# Nanobody substitutions at an FHA domain interface

A phenylalanine on a β-strand, close to two valines and an acidic loop, marked the site studied on this FHA domain-containing protein from a Gammaproteobacteria bacterium. All structures and effects described here were predicted by a structural model and, though plausible, have not been checked by experiment.

Target sequence: MPKLVLVFEDVAVKEYALARQELLIGRLPEAAISLDDATVSSRHAILESEVARDHSQTFYIRDLSSRNGTYMDGRRILRKPLHHGDEFRIGWSTFRFLASDGRVLQV

Starting nanobody: EVQLVESGGGLVQPGGSLRLSCAASGGTISNSVMGWFRQAPGKEREFVAAISTSTGRTAYADSVKGRFTISADNSKNTAYLQMNSLKPEDTAVYYCAKSRGGWFGDWGQGTLVTVSS

Predicted structure:
């Protein structure tokens, strides 16, 4: 199952399972990913998926006309596909997208 | 590989304080991220706090912000979690962890914190 991880100093500290088609990211408490960050808009961005004819699934990060923007590689973006290992920043939070089987926890 | 040993857990009343320690051996905590996690009975392990031992930057779970403070002392090879204004919902086994390759790869055995009247 694909997941989004919150990254602190290049280390994954929290995981969010991507079991739904759309996940709202913002300051609103009811957002799927709620950020306690005053620089983040109430409804800041959405992580959404599209299913192609061959049943492959592509995830996108889309900015919802946020005040301060959503960033990839230091550039403000509107909507971008996410591949394994891609990062995006909202406010002071950095997220990394992990495709299915992108990281296997070993015991 | 680094061995981590937590200490300082115990029974405390609501509103009380505890300080947890995480002593590392077999390697250094320098140039790493140290973290605290907790697991209540029947729940998944959850992130509590992290600190960069090189920059001193910190991150906290929303549920503990303003009440808990993570710190590290590289010279003592030890990380700490100061827990103030404790609530019954803070009851859990607390684990210390050290980063390895973008993930927390070294884990302690845990120390039990019980917050109850």
């Amino acid at each position: 199952m694909p997941k989004l991880v919150l990254v602190f100093e290049d280390v994954a500290v929290k995981e969010y399972a991507l079991a739904r088609q759309e996940l709202l990211i913002g300051r609103l408490p009811e957002a799927a990913i709620s950020l306690d960050d005053a620089t983040v808009s109430s409804r800041h961005a959405i992580l959404e998926s599209e299913v192609a004819r061959d049943h492959s699934q592509t995830f996108y990060i889309r900015d919802l006309s946020s005040r301060n923007g959503t960033y990839m590689d230091g550039r403000r973006i509107l909507r971008k596909p996410l591949h394994h290992g891609d990062e995006f920043r909202i406010g002071w939070s950095t997220f990394r997208f992990l495709a299915s089987d992108g990281r296997v926890l070993q015991v | 590989e680094v061995q981590l040993v937590e200490s300082g857990g115990g029974l405390v009343q609501p509103g009380g304080s505890l300080r947890l320690s995480c002593a590392a051996s077999g390697g250094t905590i320098s140039n790493s991220v140290m973290g605290w996690f907790r697991q209540a009975p029947g729940k998944e392990r959850e992130f509590v706090a992290a600190i960069s031992t090189s920059t001193g930057r910190t991150a906290y779970a929303d549920s503990v912000k303003g009440r808990f403070t993570i710190s590290a002392d590289n010279s003592k090879n030890t990380a700490y979690l100061q827990m103030n204004s404790l609530k019954p919902e803070d009851t859990a086994v607390y684990y210390c962890a050290k980063s390895r390759g973008g993930w927390f790869g070294d884990w302690g055995q845990g120390t039990l914190v019980t917050v109850s009247s």

Residues are numbered sequentially along each chain, without an antibody numbering scheme. At the start, that phenylalanine, target F8, lay against binder V33 in CDR1 and A50, R57 and A59 in CDR2, while CDR3 ran along target V11, A12 and V13. Each variant was compared with the template, meaning the best design up to that point.

## CDR2 and CDR3 along the target strands

A50V in CDR2 and G102M in CDR3 were together predicted to strengthen binding. V50 kept the contact with target F8 and also reached V13, while M102 preserved glycine's backbone hydrogen bond to target A12. Binder S52 and T55 gained hydrogen bonds to target E9, although framework K65 lost its salt bridge to target D36. Neither substitution could be credited alone, and both entered the template.

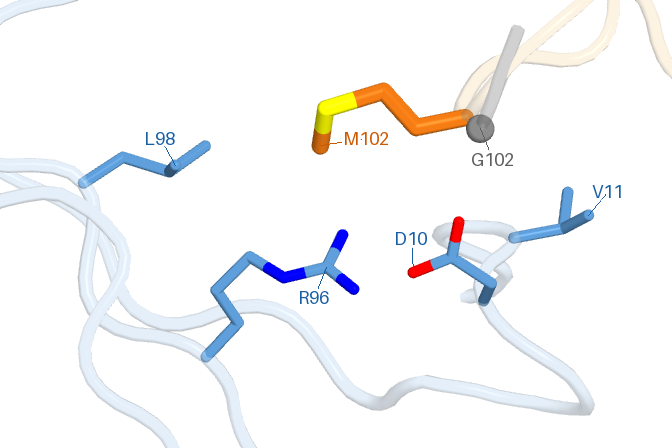
G102M beside target D10, V11, R96 and L98, with the old residue in gray, the new one in orange and the target's in blue. Throughout, dashed lines are the polar contacts of just the one model drawn; the text follows the consensus of the predictions, so the two can differ.

Computed binding went up again with S52N in CDR2, which was carried forward. Like serine, asparagine touched target F8 and hydrogen-bonded to E9, so the local contacts did not explain the gain. Further away, binder W103 picked up target D101 and R103, while binder T55 lost its bond to E9.

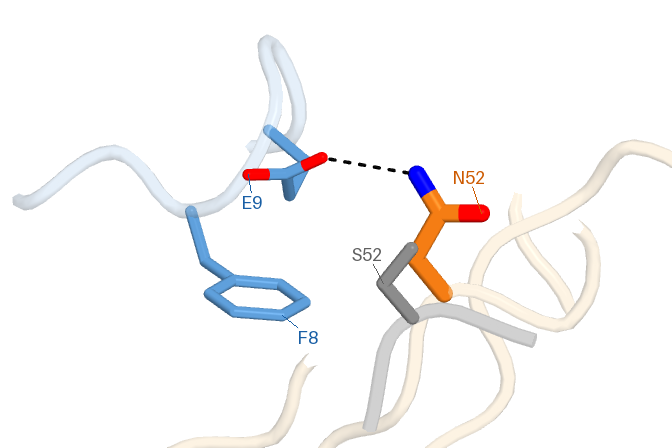
S52N with target F8 and E9.

Combining V50A with the CDR3 substitution W103R was expected to reduce affinity. Tryptophan had spread across target V5, A12, E15, L98, D101 and R103. Arginine exchanged these contacts for a salt bridge to E15 and a contact with L105, and binder A50 fell short of target V13. The new charge pair apparently did not repay the lost packing.

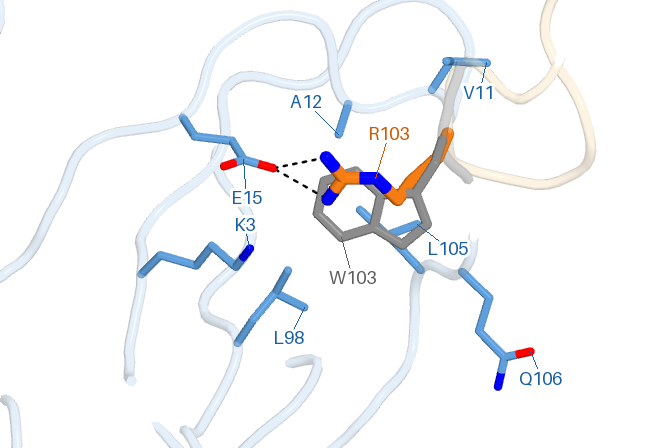
W103R among target K3, V11, A12, E15, L98, L105 and Q106.

The variant carrying V50G and, in CDR3, F104I was expected to be a much weaker binder. Glycine only grazed target F8, and isoleucine kept target V11, but neither reached V13. Framework F37 gained a contact there, apparently too little to compensate. Thinning the hydrophobic cover from two sides was a plausible cause, though the substitutions were not separated.

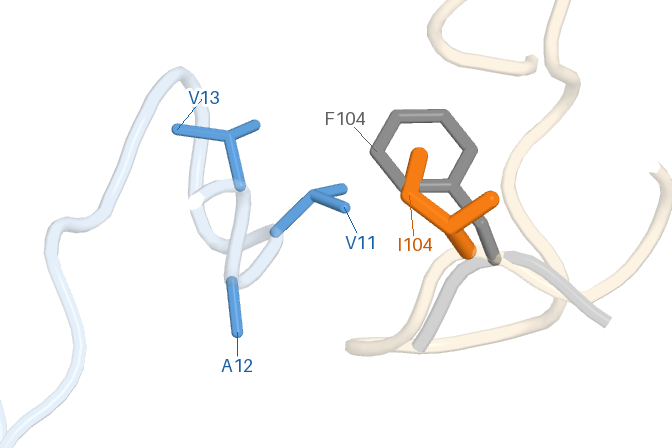
F104I facing target V11, A12 and V13.

S99W in CDR3 was predicted to be severely damaging. Serine had rested against target V11, and with tryptophan the complex could not be modelled reliably. The indole may have been too large for the space, but there were no dependable contacts to confirm this.

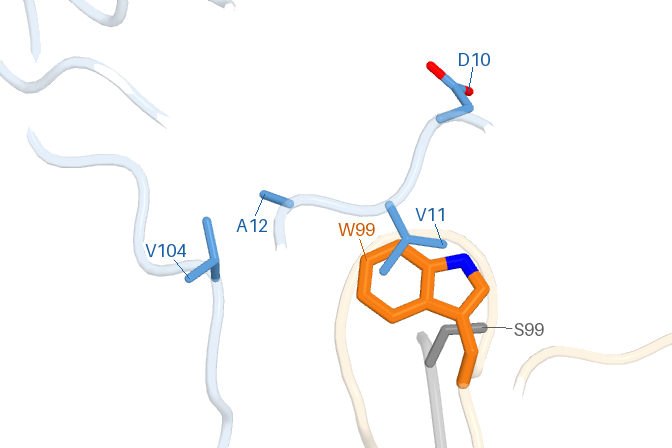
S99W with target D10, V11, A12 and V104.

On its own, V50A was predicted to be tolerated, and the template kept valine. Alanine retained target F8 and gave up V13 at no clear cost. This pointed to W103R as the main liability in the V50A and W103R pair, and suggested that G102M had contributed to the first gain.

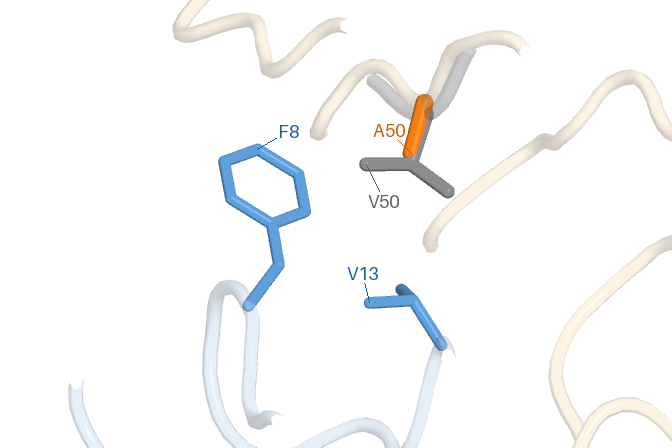
V50A next to target F8 and V13.

Computed binding went down sharply with S99H. Histidine still touched target V11, and the loss of binder W103's contact with target D101 seemed too small to explain the drop. As with tryptophan, a ring may have crowded a position suited to a small side chain.

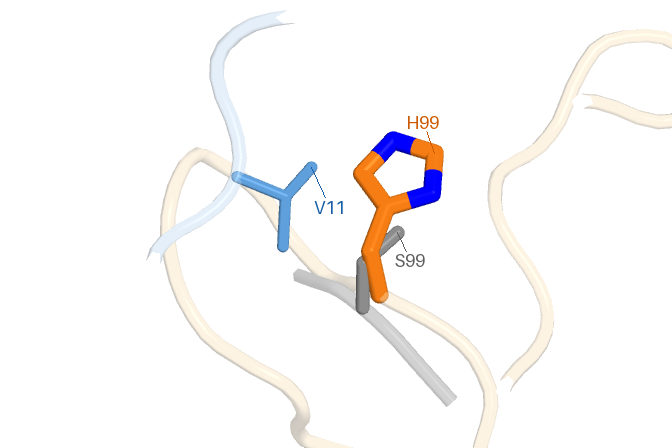
S99H alongside target V11.

## Around target F8 and the acidic loop

A59S in CDR2 left computed binding essentially unchanged and was not adopted. Serine lay against target F8 as alanine had, and its hydroxyl found no hydrogen-bonding partner on the target.

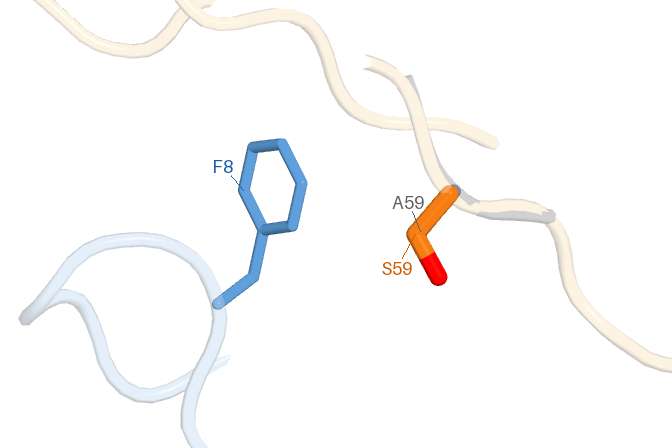
A59S beside target F8.

The CDR2 pair R57K and A59R was predicted to be advantageous, and both joined the template. K57 preserved the salt bridge to target E9 and added contact with F8. Where alanine had met only F8, R59 also reached target L6 and hydrogen-bonded to S93 and the backbone of W92. Arginine can lay its aliphatic stem on a hydrophobic surface while its tip reaches polar groups beyond, which may have suited this edge of the site. Framework K65 also gained a hydrogen bond to the backbone of target D36. The benefit could not be assigned to either substitution alone.

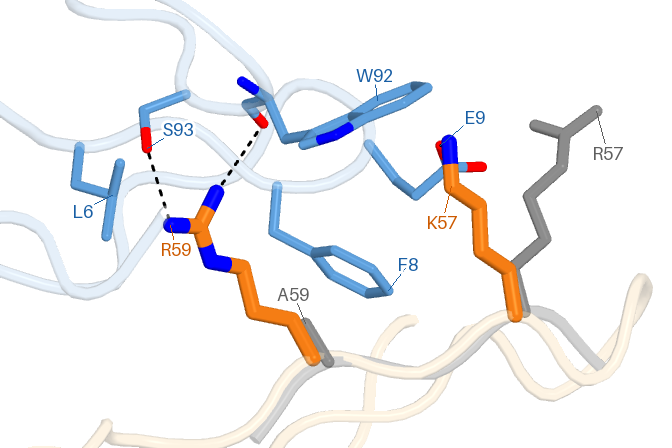
A59R and R57K with target L6, F8, E9, W92 and S93.

V33Y in CDR1, made together with M102I, was predicted to weaken binding greatly. Tyrosine kept target F8 and V11 and added hydrogen bonds to E9 and the backbone of D10. However, binder N52 and K57 both came off F8, and R59 lost its bond to target W92. I102 held the backbone bond to target A12 but lacked methionine's contact with L98. The larger ring may have displaced CDR2, or the β-branched isoleucine may have fitted CDR3 poorly.

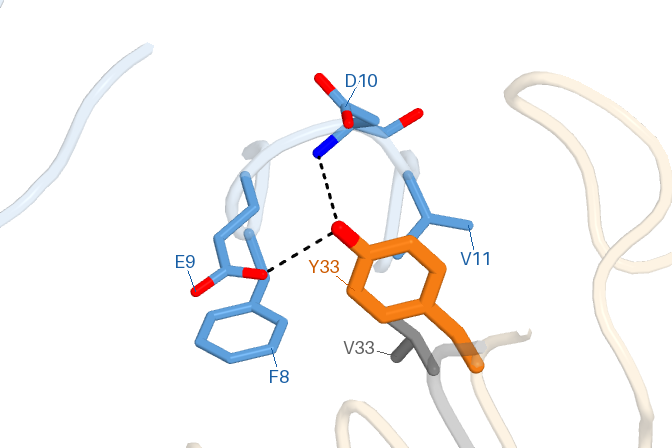
V33Y near target F8, E9, D10 and V11.

Restoring two alanines with V50A and R59A was expected to give a weaker binder. Position 50 lost target V13, and position 59 lost L6, W92 and S93, leaving each with F8 alone. The salt bridge from binder K57 to target E9 also disappeared. Since V50A had been tolerated in the previous template, the missing arginine was the likelier cause.

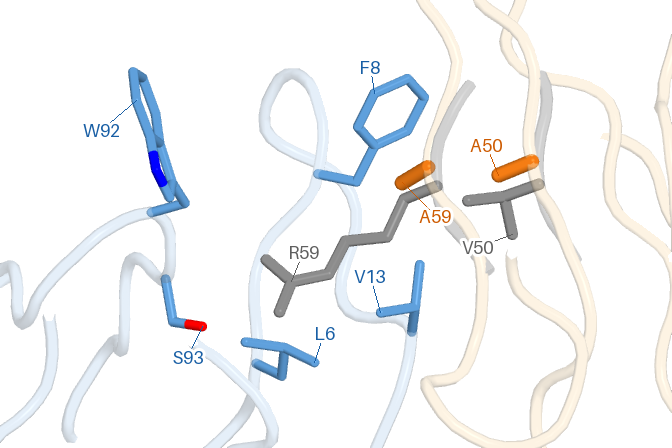
R59A and V50A among target L6, F8, V13, W92 and S93.

M34V in CDR1 was predicted to be neutral, and methionine stayed. Neither side chain made lasting contact with the target, consistent with a position that usually points into the nanobody's own core.

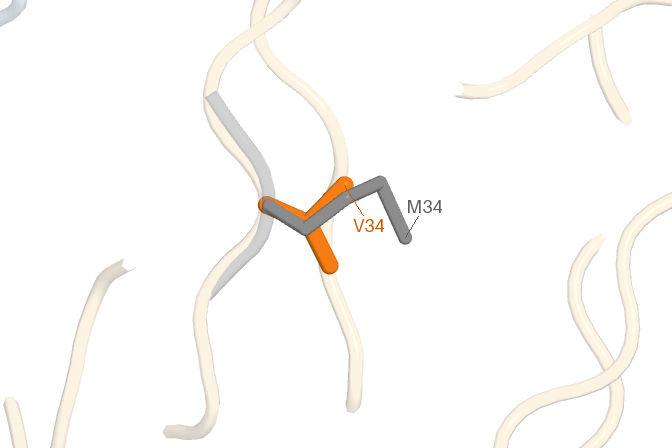
M34V, with no target residue near enough to be drawn.

At the neighbouring position, V33T was expected to reduce affinity. Valine had spanned target F8 and V11, whereas threonine touched only F8. The two are similar in shape, so placing a hydroxyl against a nonpolar surface was probably the cost. A new contact between binder M102 and target A12 did not offset it.

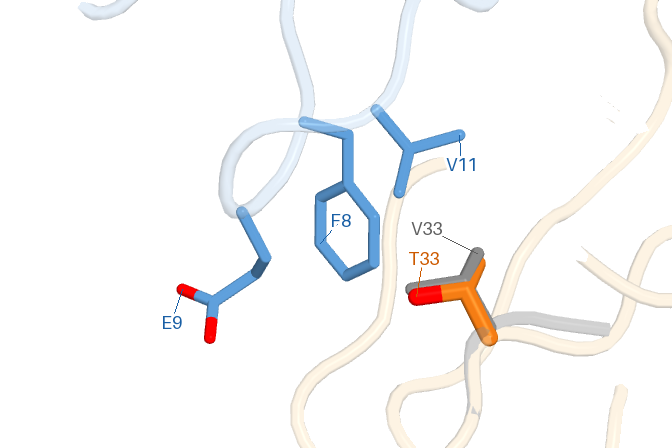
V33T with target F8, E9 and V11.

Computed binding went down steeply with V50D. The nanobody adopted a different pose, in which aspartate hydrogen-bonded to target H55 and no longer met F8 or V13. Burying a carboxylate against those hydrophobic residues would be costly, which probably disfavored the original arrangement.

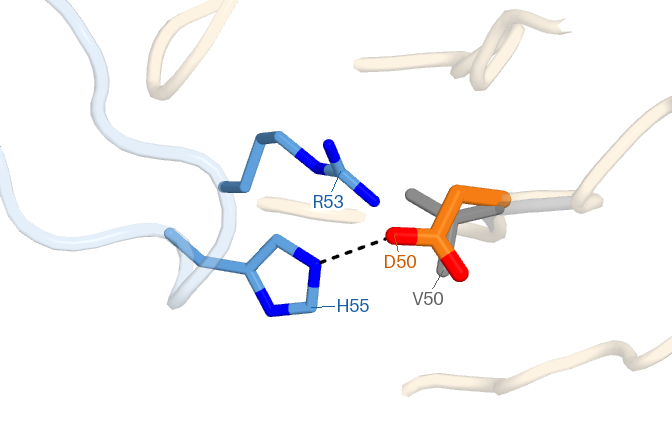
V50D with target R53 and H55, showing the old binder laid onto the new pose.

T55Y in CDR2 was predicted to be tolerated, but brought no gain and was left out. Threonine had only brushed target E9, and tyrosine made no persistent target contact, although binder N52 and K57 now rested against E9. The position appeared peripheral enough to accept a large ring.

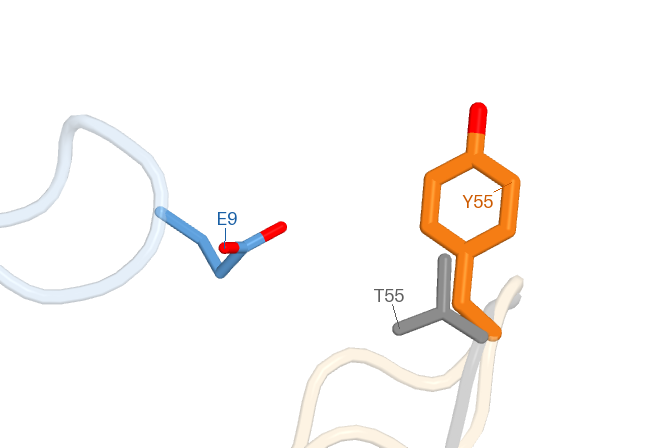
T55Y shown with target E9.

## The surface over target V11 to V13

The CDR3 substitutions S99F and M102Y were together predicted to be highly damaging. In the template, S99 touched target V11, and M102 met A12 and L98. The variant gave no trustworthy pose, so its contacts could not be read. The result matched the other rings tried at position 99, though M102Y may have contributed.

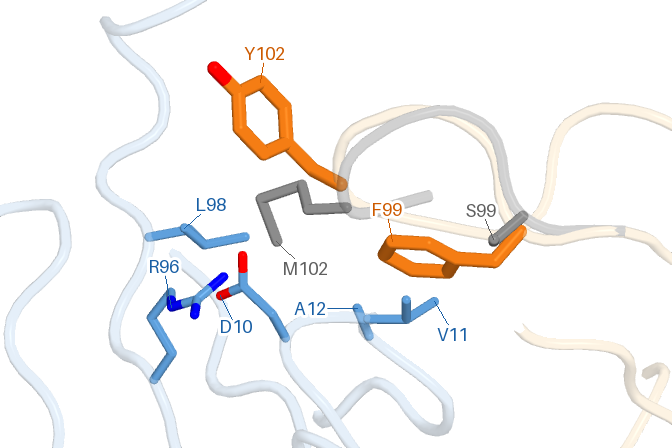
M102Y and S99F laid onto the earlier design's pose, with target D10, V11, A12, R96 and L98.

V50T was expected to reduce affinity substantially. Threonine touched target F8 and V13 just as valine had, so lost contacts could not account for it. With alanine tolerated and aspartate strongly disfavored, polarity was the likely explanation: a hydroxyl buried here would give up water without gaining a partner on the target.

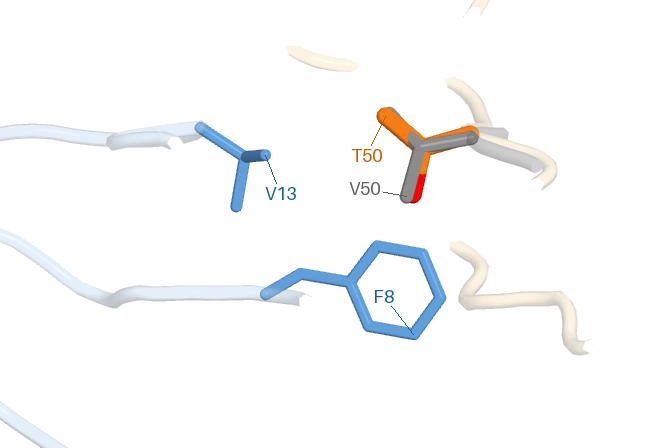
V50T facing target F8 and V13.

F104L was predicted to weaken binding. Leucine still met target V11 and V13, but binder K57 lost its contact with target F8 and its salt bridge to E9. The broader aromatic ring may have covered the valines better and so helped to seat the whole nanobody.

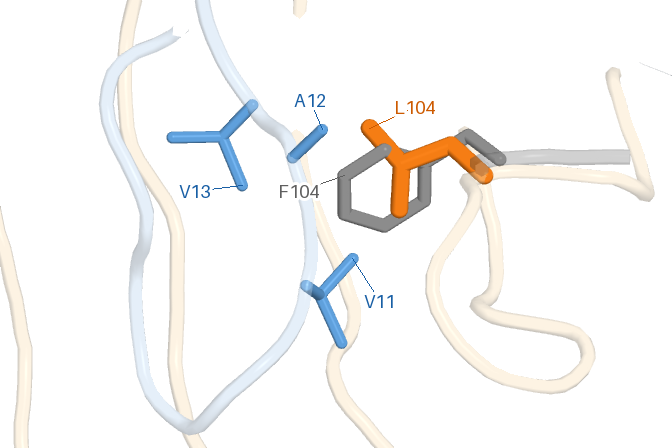
F104L beside target V11, A12 and V13.

## The whole interface

The best design carried A50V, S52N, R57K, A59R and G102M. It was expected to be a much stronger binder than the starting nanobody, and its interface was modelled with confidence.

Final sequence: EVQLVESGGGLVQPGGSLRLSCAASGGTISNSVMGWFRQAPGKEREFVAVINTSTGKTRYADSVKGRFTISADNSKNTAYLQMNSLKPEDTAVYYCAKSRGMWFGDWGQGTLVTVSS

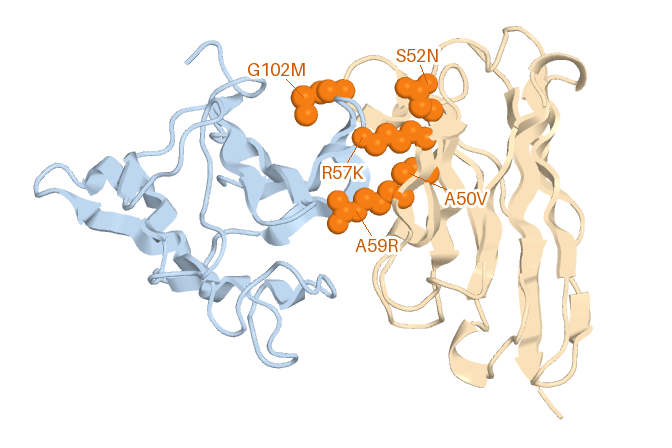
The final complex, with the target in pale blue, the binder in pale orange and the side chains that differ from the start as orange spheres.

The predictions favored a nonpolar cover over target F8, V11 and V13. On the binder, that meant valine at 33, valine or alanine at 50 and phenylalanine at 104, beside framework F47. In CDR3, they favored a small serine at 99, methionine at 102 with its backbone bonded to target A12, and a broad tryptophan at 103 over target A12 and L98. Polar groups were best placed around this patch, with binder N52 and K57 engaging target E9 and a long arginine at 59 reaching target W92 and S93. Binder positions 34 and 55 were indifferent to the substitutions tried.

The predictions argued against rings at 99, a hydroxyl or negative charge at 50, threonine at 33 and a smaller aliphatic residue at 104. Arginine at 103 probably belonged with these, while glycine at 50, tyrosine at 33 and isoleucine or tyrosine at 102 were disfavored only as members of pairs. Added hydrogen bonds and salt bridges did not improve computed binding when they came at the expense of existing hydrophobic packing.